Q: How does a small protein grip a helical surface where exposed tryptophan, methionine and phenylalanine lie among lysines and an arginine? That is the problem posed by this SWIM-type domain-containing protein from Desulfobacterales.

The target is: MTLSDNPFKELTWVDLMLWTNKRTVAAGKTFFQTKKVRQLAMTRTGGILAWVDAEEPFATRVEYNEGDLIAECTCQPLGNACIHAIAVIIEYIAHLKKQLDVPVAPPNDERFYLL

The starting binder, a 94-residue minibinder, is: GFTREEAERLMIEAAREAVRKYDDAFDIQMYADNYLKDRGLGPEDYYLMVEYDPSNPNIVRVYFDFFEEEEEEYYDSIMRAYNILYLRIRRKRQ

A model of the two together, with the target as the first chain:
């Protein structure tokens, strides 16, 4: 892999399913398709951050740590990741495919304090 | 609602229609999902995922399953083999 490779870009549906499960992936895909992901941003450590509009807006962050996906969400998930984390990953991959810019979140972004 | 057999037939149809229109796995995925939505298969009821075959870039593998209303879905999902379609995509020359 080169330094320009983006590890999120190489994720497959099978990777996401093994990280979570079929239902979580399917539900996250629905949140993406109904445009529930807002204000997508990058973190300084190469992760991603967004609001996900569900019963309330959830702050969601996904990072890579030594080859593993690590998710945090204000929905306080019991497992590896929630449907919101899946939605944010899909949103980011969609941005990459469309060559849309994803800004870096400033250090004082509210979402960092909520997580 | 749909029986498993009806849903599986519809998912196969959706994948085949999507591959006729698109040669990119992401676009195929999105079209198939819209196809199913338009025909009443809700997004909570199924799993359908499209990836390129690692050994043949002209083939996509389509994994699909129908979620039943039973509470045993996690255990059932682990024990049931994936339904897989292998579909040839039509790549543009340029």
């Amino acid at each position: 892999m080169t330094l320009s490779d983006n590890p999120f870009k190489e994720l497959t549906w099978v990777d996401l399913m093994l990280w979570t499960n079929k239902r979580t992936v399917a539900a996250g895909k629905t949140f993406f398709q109904t445009k529930k992901v807002r204000q997508l941003a990058m973190t300084r450590t190469g992760g991603i951050l967004a609001w996900v509009d569900a019963e309330e807006p959830f702050a969601t962050r996904v990072e890579y740590n030594e080859g593993d996906l690590i998710a945090e969400c204000t929905c306080q998930p019991l497992g590896n990741a929630c449907i919101h984390a899946i939605a944010v990953i899909i949103e980011y991959i969609a941005h990459l495919k469309k060559q849309l810019d994803v800004p870096v979140a400033p250090p004082n972004d509210e979402r960092f304090y909520l997580l | 609602g749909f029986t498993r057999e009806e849903a599986e037939r519809l998912m196969i149809e959706a994948a085949r229609e999507a591959v006729r229109k698109y040669d990119d796995a992401f676009d195929i995925q999105m079209y198939a999902d819209n196809y199913l939505k338009d025909r009443g298969l809700g997004p909570e009821d199924y799993y359908l995922m499209v990836e390129y075959d690692p050994s043949n870039p002209n083939i996509v593998r389509v994994y699909f399953d129908f979620f039943e209303e039973e509470e045993e879905e996690y255990y059932d999902s682990i024990m049931r083999a994936y339904n897989i379609l292998y579909l040839r995509i039509r790549r543009k020359r340029q």

A: It has to cover the greasy side chains while accommodating the positive charges beside them. All structures and binding changes here are computed, with no measurement to confirm them. Each design mutates the baseline, the best binder so far.

Q: The first design has F67I and S77K, both in binder loops. F67 rests against target K22 and R23, while S77 grazes K22. Would it be preferred over the baseline?

A: No, the baseline is predicted to bind better, and the variant finds no reliable pose. Isoleucine may cover those long side chains less well than a flat ring, and the added lysine may repel them.

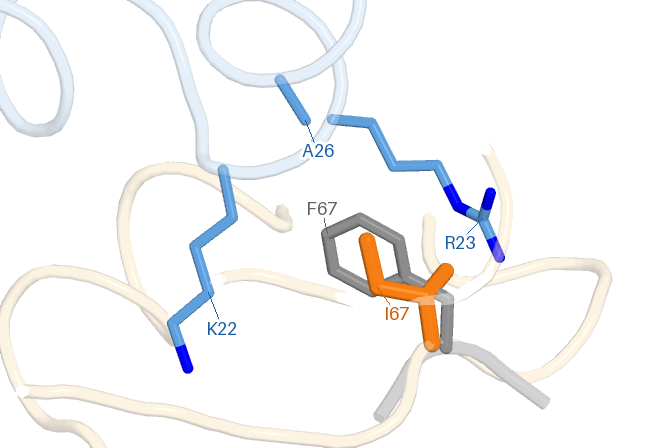
F67I overlaid on the baseline pose near target K22, R23 and A26, with the old side chain gray, the new orange and target residues blue. Here and below, any dashes link polar atoms that lie close in one sampled model; some don't hold up in repeat predictions, and the text doesn't count them.

Q: What is the impact of M49E, D65N and Y82F? M49, on the binder's first strand, contacts target W13 and V25. D65, on the second, forms a salt bridge with target K22, and loop residue Y82 has no steady contact.

A: Negative, the prediction says, with no dependable pose. Putting a charge against a hydrophobic patch is probably costly, as is neutralizing the partner of K22.

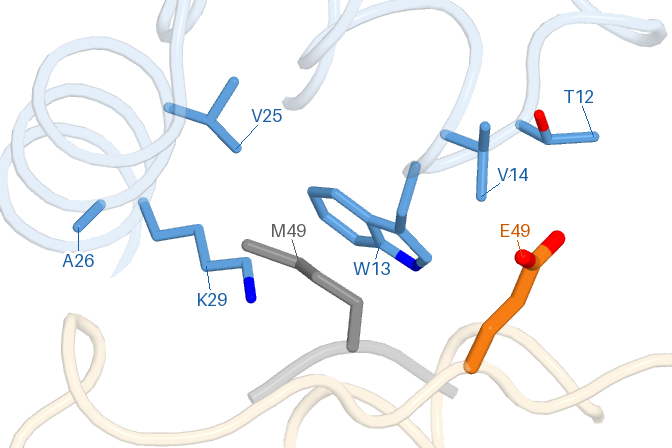
M49E with target W13, V25 and their neighbors.

Q: In the binder's second helix, D27 brushes target K97, and Q29 lies against target W13 and hydrogen-bonds to it. Does D27L with Q29R bind less well?

A: Yes, less well in the model, and its placement is uncertain. Losing an acid and adding a base plausibly suits this lysine-rich surface poorly.

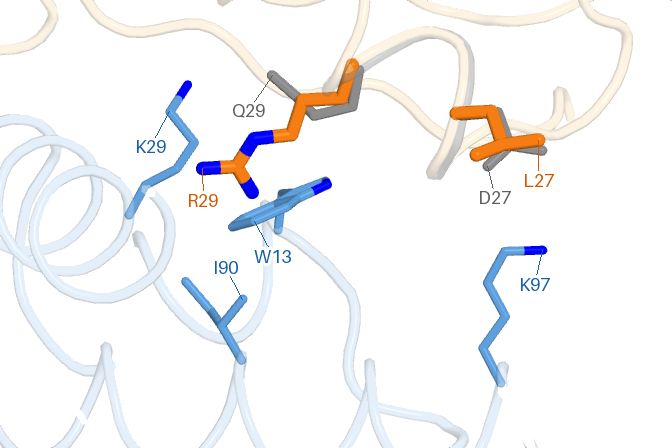
Q29R and D27L overlaid on the baseline pose near target W13, K29 and K97.

Q: How do D24N, L48N and E68S affect the favorability of binding? Binder D24 pairs with target K97, the L48 backbone hydrogen-bonds to target K29, and E68 skims target R23.

A: Predicted favorability goes down, and no clear pose emerges. Two acids disappear from beside positive residues, and asparagine may support the first strand less well than leucine.

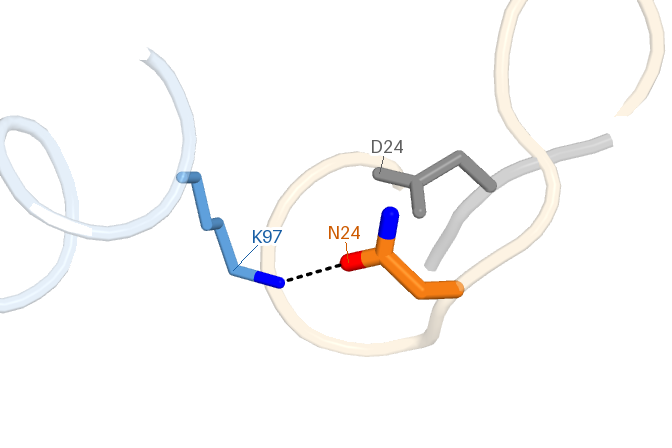
D24N beside target K97.

Q: Rank D24E with E73Q against the baseline. D24 has that loop salt bridge to target K97, and E73, in the binder's third helix, lies against target R23 and pairs with its charge.

A: The baseline is predicted to bind more strongly; the variant has no trustworthy pose. Glutamine cannot make the salt bridge, and the longer acid at 24 may fit less well.

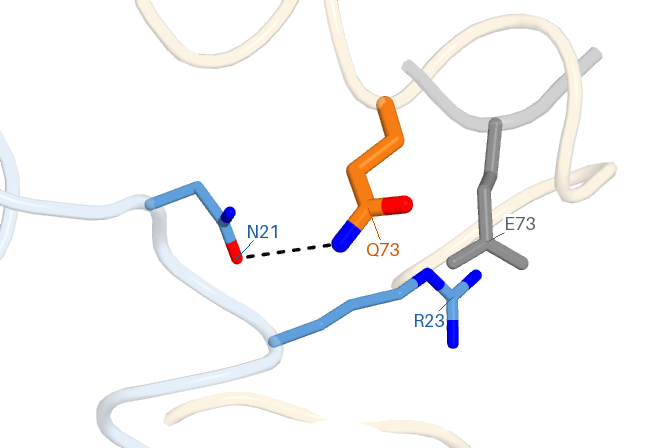
E73Q near target N21 and R23.

Q: Any benefit from L48I, E51R and E68K? L48 and E68 sit by target K29 and R23. E51, on the first strand, contacts target T12, W13 and V14 and hydrogen-bonds to the W13 backbone.

A: None. The set is a predicted liability, without a settled pose. Arginine cannot accept a hydrogen bond from that backbone as glutamate can, and both charge reversals may repel the target.

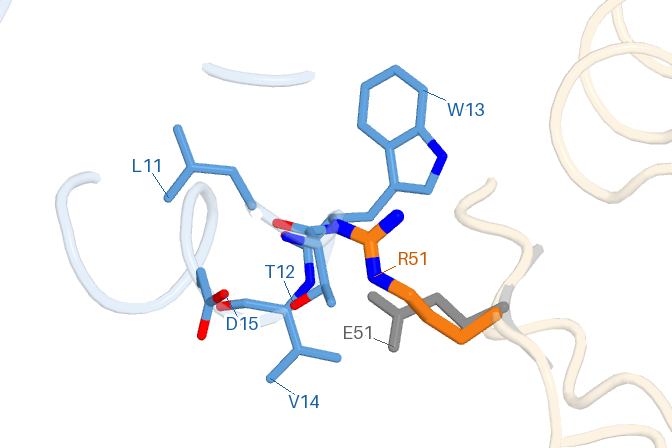
E51R overlaid on the baseline pose near target T12, W13 and V14.

Q: Would M49F, E72D and Y82P be preferred? M49 contacts target W13 and V25, while E72 and Y82 make no lasting contact.

A: Yes, this design is predicted to bind better and becomes the baseline. F49 keeps both contacts and adds target M17 and A26, while D72 and P82 have no steady partners. Binder Q29 gains contact with target K29, though Y47 leaves target M17 and D65 loses its salt bridge. A broad ring filling the hydrophobic patch is the likeliest explanation, but the three mutations are not separated.

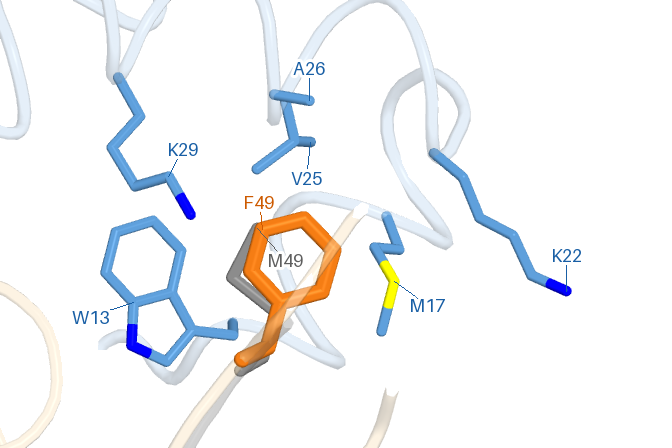
M49F among target W13, M17, V25 and A26.

Q: What is the impact of Q29M and M30A in the second helix? Q29 touches target W13 and K29, hydrogen-bonding to W13. M30 lies against target K29, F32 and Q33.

A: Strongly positive by prediction, so both carry forward. M29 keeps the packing without the hydrogen bond, and A30 only grazes target Q33. Binder E51 gains packing against target T12 and W13, while D27 loses a salt bridge to target K97 and D33 loses packing on target K29 and Q33. Methionine may suit the tryptophan better, and alanine may let the helix settle, but the contacts alone do not explain so large a gain.

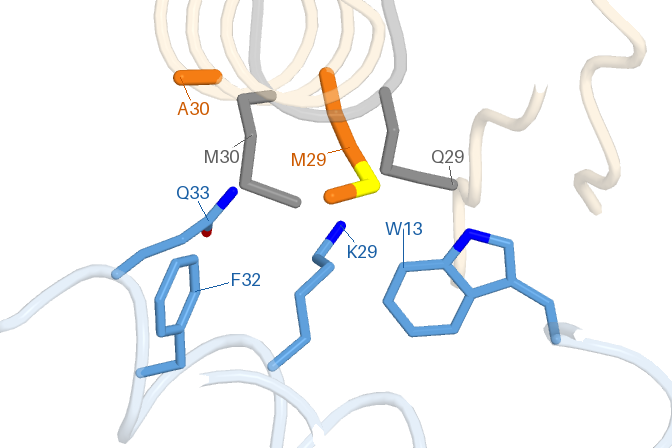
Q29M and M30A near target W13, K29, F32 and Q33.

Q: Does a design with F26M, D45Q and E69P bind less well? F26, in the second helix, nestles against target F32, I90, A94 and K97. The other two have no stable contacts.

A: Yes, the model has it binding less well. M26 only brushes target F32 and I90, Q45 makes no steady contact, and P69 grazes target R23. Binder D76 gains a salt bridge to R23, but that apparently cannot offset losing the ring from this second hydrophobic patch.

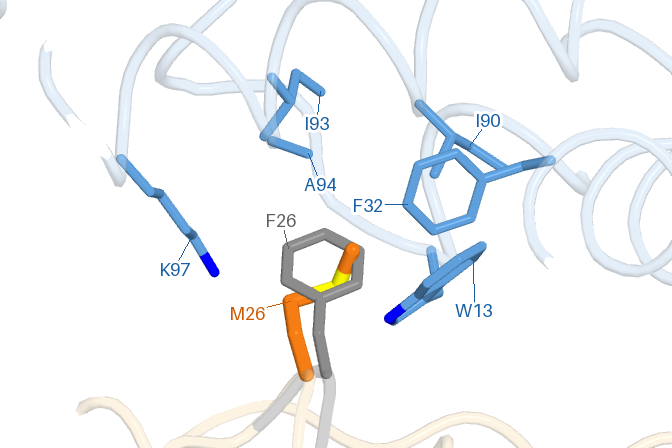
F26M facing target F32, I90, A94 and K97.

Q: How do Y47A, N56D and L85S affect favorability? Y47, on the first strand, leans on target K22; N56 and L85 have no regular partners.

A: It goes up in the prediction, making this the new baseline. A47 just reaches target A26, and D56 and S85 have no steady contacts. Binder D65 now packs against K22 and regains its salt bridge, and the E68 backbone hydrogen-bonds to target R23, though M29 loses touch with target K29. Removing the tyrosine may give K22 room to meet the acid, although the other mutations could contribute.

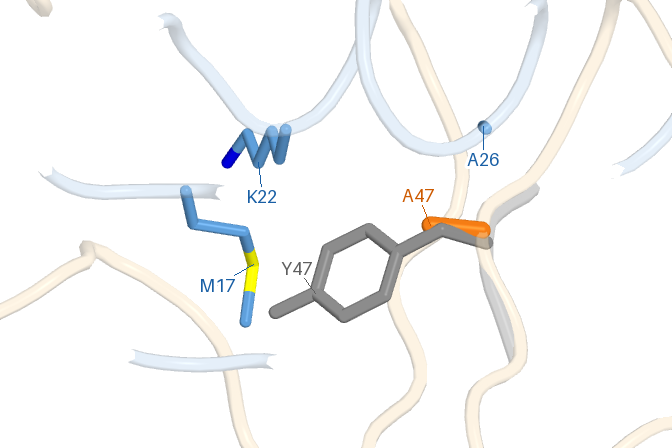
Y47A near target M17, K22 and A26.

Q: Rank D33A, D65P and P82S against that baseline. Binder D33 pairs with target K29 and hydrogen-bonds to target Q33, D65 pairs with target K22, and P82 by now rests on target V14, M17 and L18.

A: The baseline is predicted to bind far more strongly, and the variant cannot be placed with confidence. Two salt-bridging acids and a nonpolar contact go at once, and proline may distort the second strand.

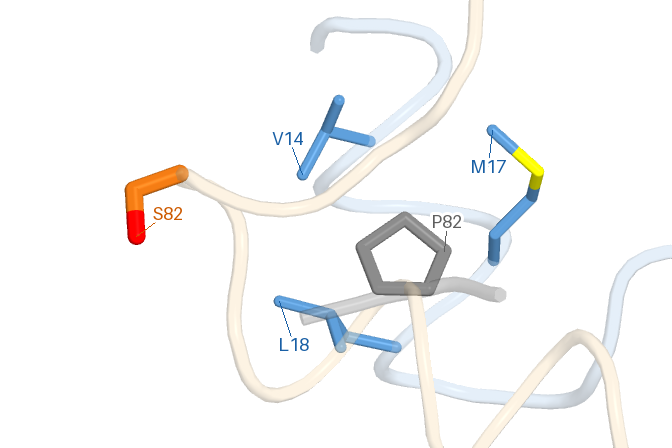
P82S overlaid on the baseline pose near target V14, M17 and L18.

Q: Any benefit from E51Y, D65N and I84V? E51 contacts target T12 and W13 and bonds to the W13 backbone, D65 holds target K22, and loop residue I84 touches target M17.

A: None; it is a severe predicted liability with no reliable pose. Tyrosine probably cannot reproduce the glutamate's hydrogen bond, asparagine lacks the charge for K22, and valine has less reach.

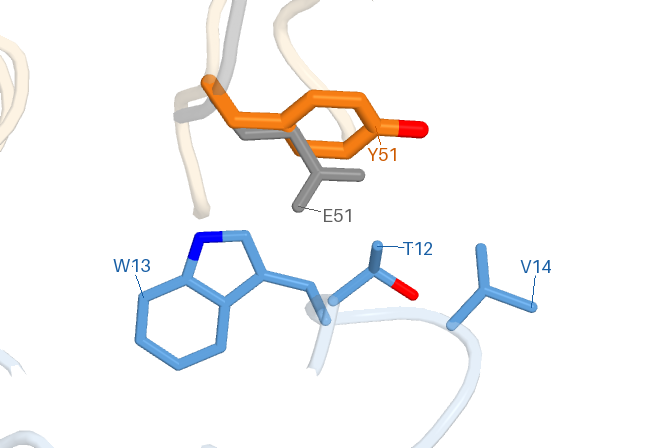
E51Y overlaid on the baseline pose near target T12, W13 and V14.

Q: Would E51Y be preferred alongside F67E and R80I? E51 has those same contacts, F67 covers target K22, R23 and A26, and R80 skims target L18.

A: No, the baseline is expected to bind much better, and the variant's pose is unresolved. An acid at 67 might seem suited to its positive neighbors, but their hydrocarbon stems may need the ring. E51Y could also account for the loss.

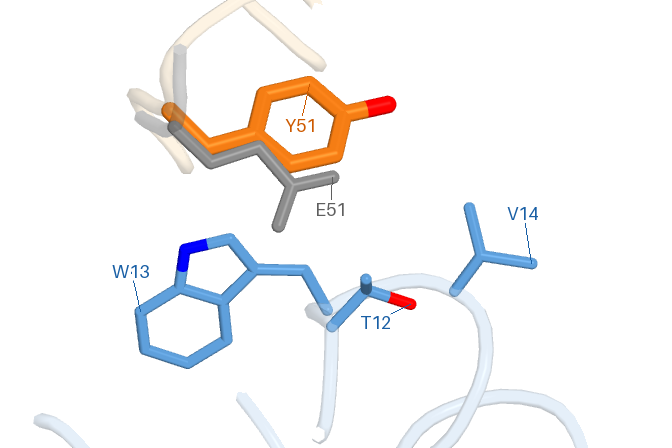
E51Y overlaid on the baseline pose, with target T12, W13 and V14.

Q: What is the impact of F49I and N83S? F49 spans target W13, M17, V25, A26 and K29, and the backbone of loop residue N83 hydrogen-bonds to target K22.

A: Strongly negative, as modelled. I49 keeps only W13 and K29, and S83 has no steady contact. Binder E51, Y63 and F67 also lose packing on target T12, W13 and A26, respectively. A short, branched side chain seems to underfill the patch and loosen its surroundings, though N83S may share the blame.

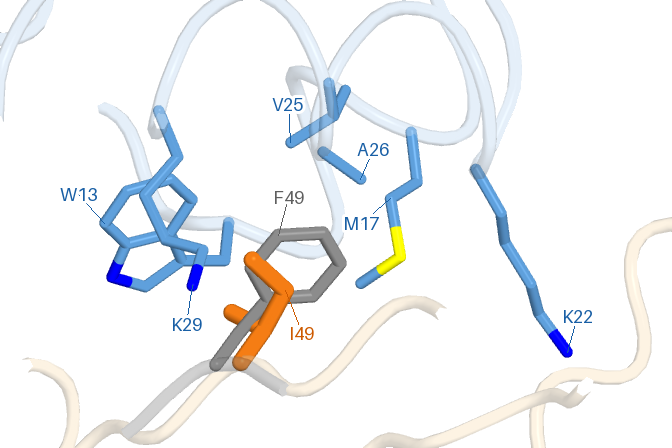
F49I among target W13, M17, V25, A26 and K29.

Q: Does F49M with D72E and D76E bind less well? F49 covers the same patch, D72 now pairs with target R23, and D76 has no steady partner.

A: Yes, less well by prediction. M49 loses A26 but keeps the ring's other partners. E72 retains the salt bridge and packs on R23, while E76 has no lasting contact. Binder I84 gains target V14 and L18 as P82 leaves target M17. Flexible methionine appears to fill the patch better than isoleucine but less well than phenylalanine.

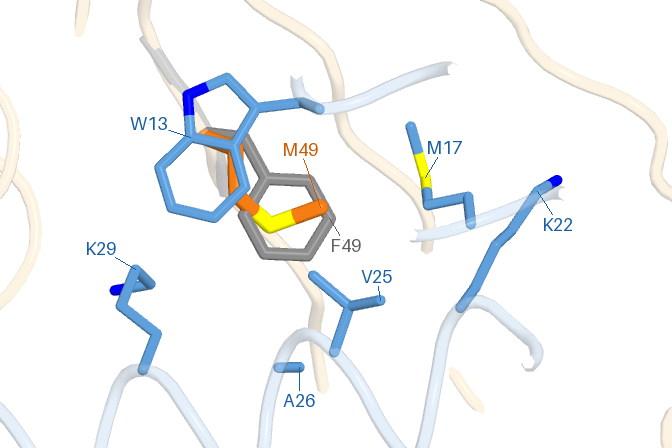
F49M among target W13, M17, V25, A26 and K29.

Q: How do V50Y and F67Q affect favorability? The V50 backbone, on the first strand, hydrogen-bonds to target W13, and F67 covers target K22, R23 and A26.

A: Computed favorability falls sharply, with no convincing pose. Glutamine offers less nonpolar surface than the ring, and a bulky tyrosine may disturb the strand.

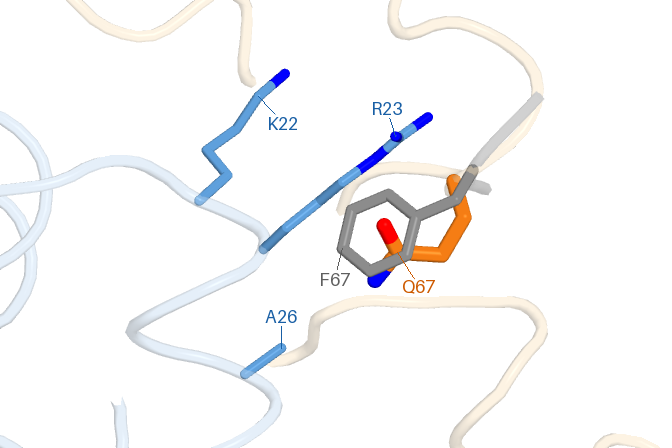
F67Q beside target K22, R23 and A26.

Q: Rank P43N with F67Q against the baseline. Loop residue P43 only grazes target T30, and F67 has the contacts just described.

A: The baseline is predicted to be far stronger. N43 has no steady contact, and Q67 merely brushes target R23. Binder M29 regains target K29, but D65 loses its packing on target K22, E68 its bond to R23, and P82 its contact with target M17. Since P43 touched so little, the missing ring is the likelier cause.

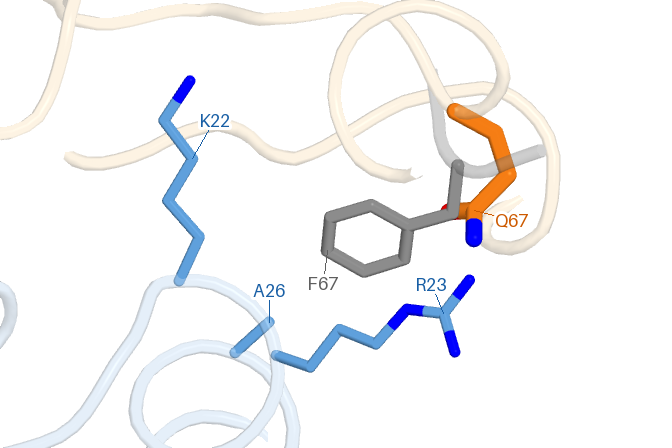
F67Q with target K22, R23 and A26.

Q: Which design is best overall?

A: The one carrying Q29M, M30A, Y47A, M49F, N56D, E72D, Y82P and L85S. It is predicted to bind far better than the start, with a confidently modelled interface.

Its sequence is: GFTREEAERLMIEAAREAVRKYDDAFDIMAYADNYLKDRGLGPEDYALFVEYDPSDPNIVRVYFDFFEEEEDEYYDSIMRAPNISYLRIRRKRQ

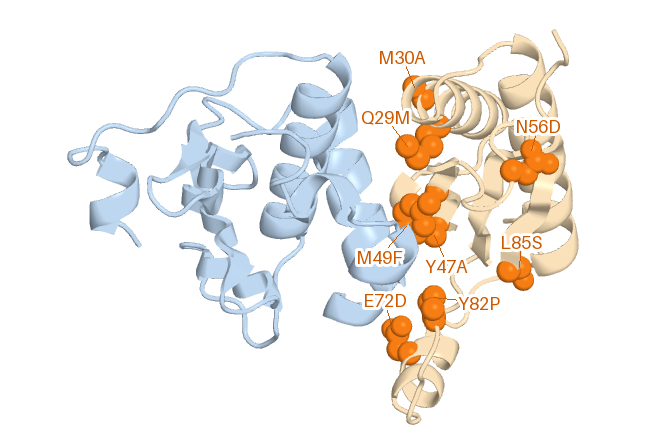
The final complex, with the target pale blue, the binder pale orange and side chains that differ from the start as orange spheres.

Q: What does this target want from a binder?

A: The predictions favor three phenylalanines: F49 over target W13, M17, V25 and A26; F26 against target F32, I90 and A94; and F67 across target K22 and R23. Binder M29 and Y63 add cover for W13, while P82 and I84 meet the patch around M17.

Around these, they favor acids: binder D33 for target K29, D65 and E71 for K22, D72 for R23, and E51 for the W13 backbone. The binder's backbone adds hydrogen bonds at 48, 50, 68 and 83, and alanines at 30 and 47 may leave useful room.

They disfavor replacing the rings with aliphatic or polar side chains, removing the paired acids, and adding positive charge near the interface. Because every design changes several residues together, each single-position preference remains an inference.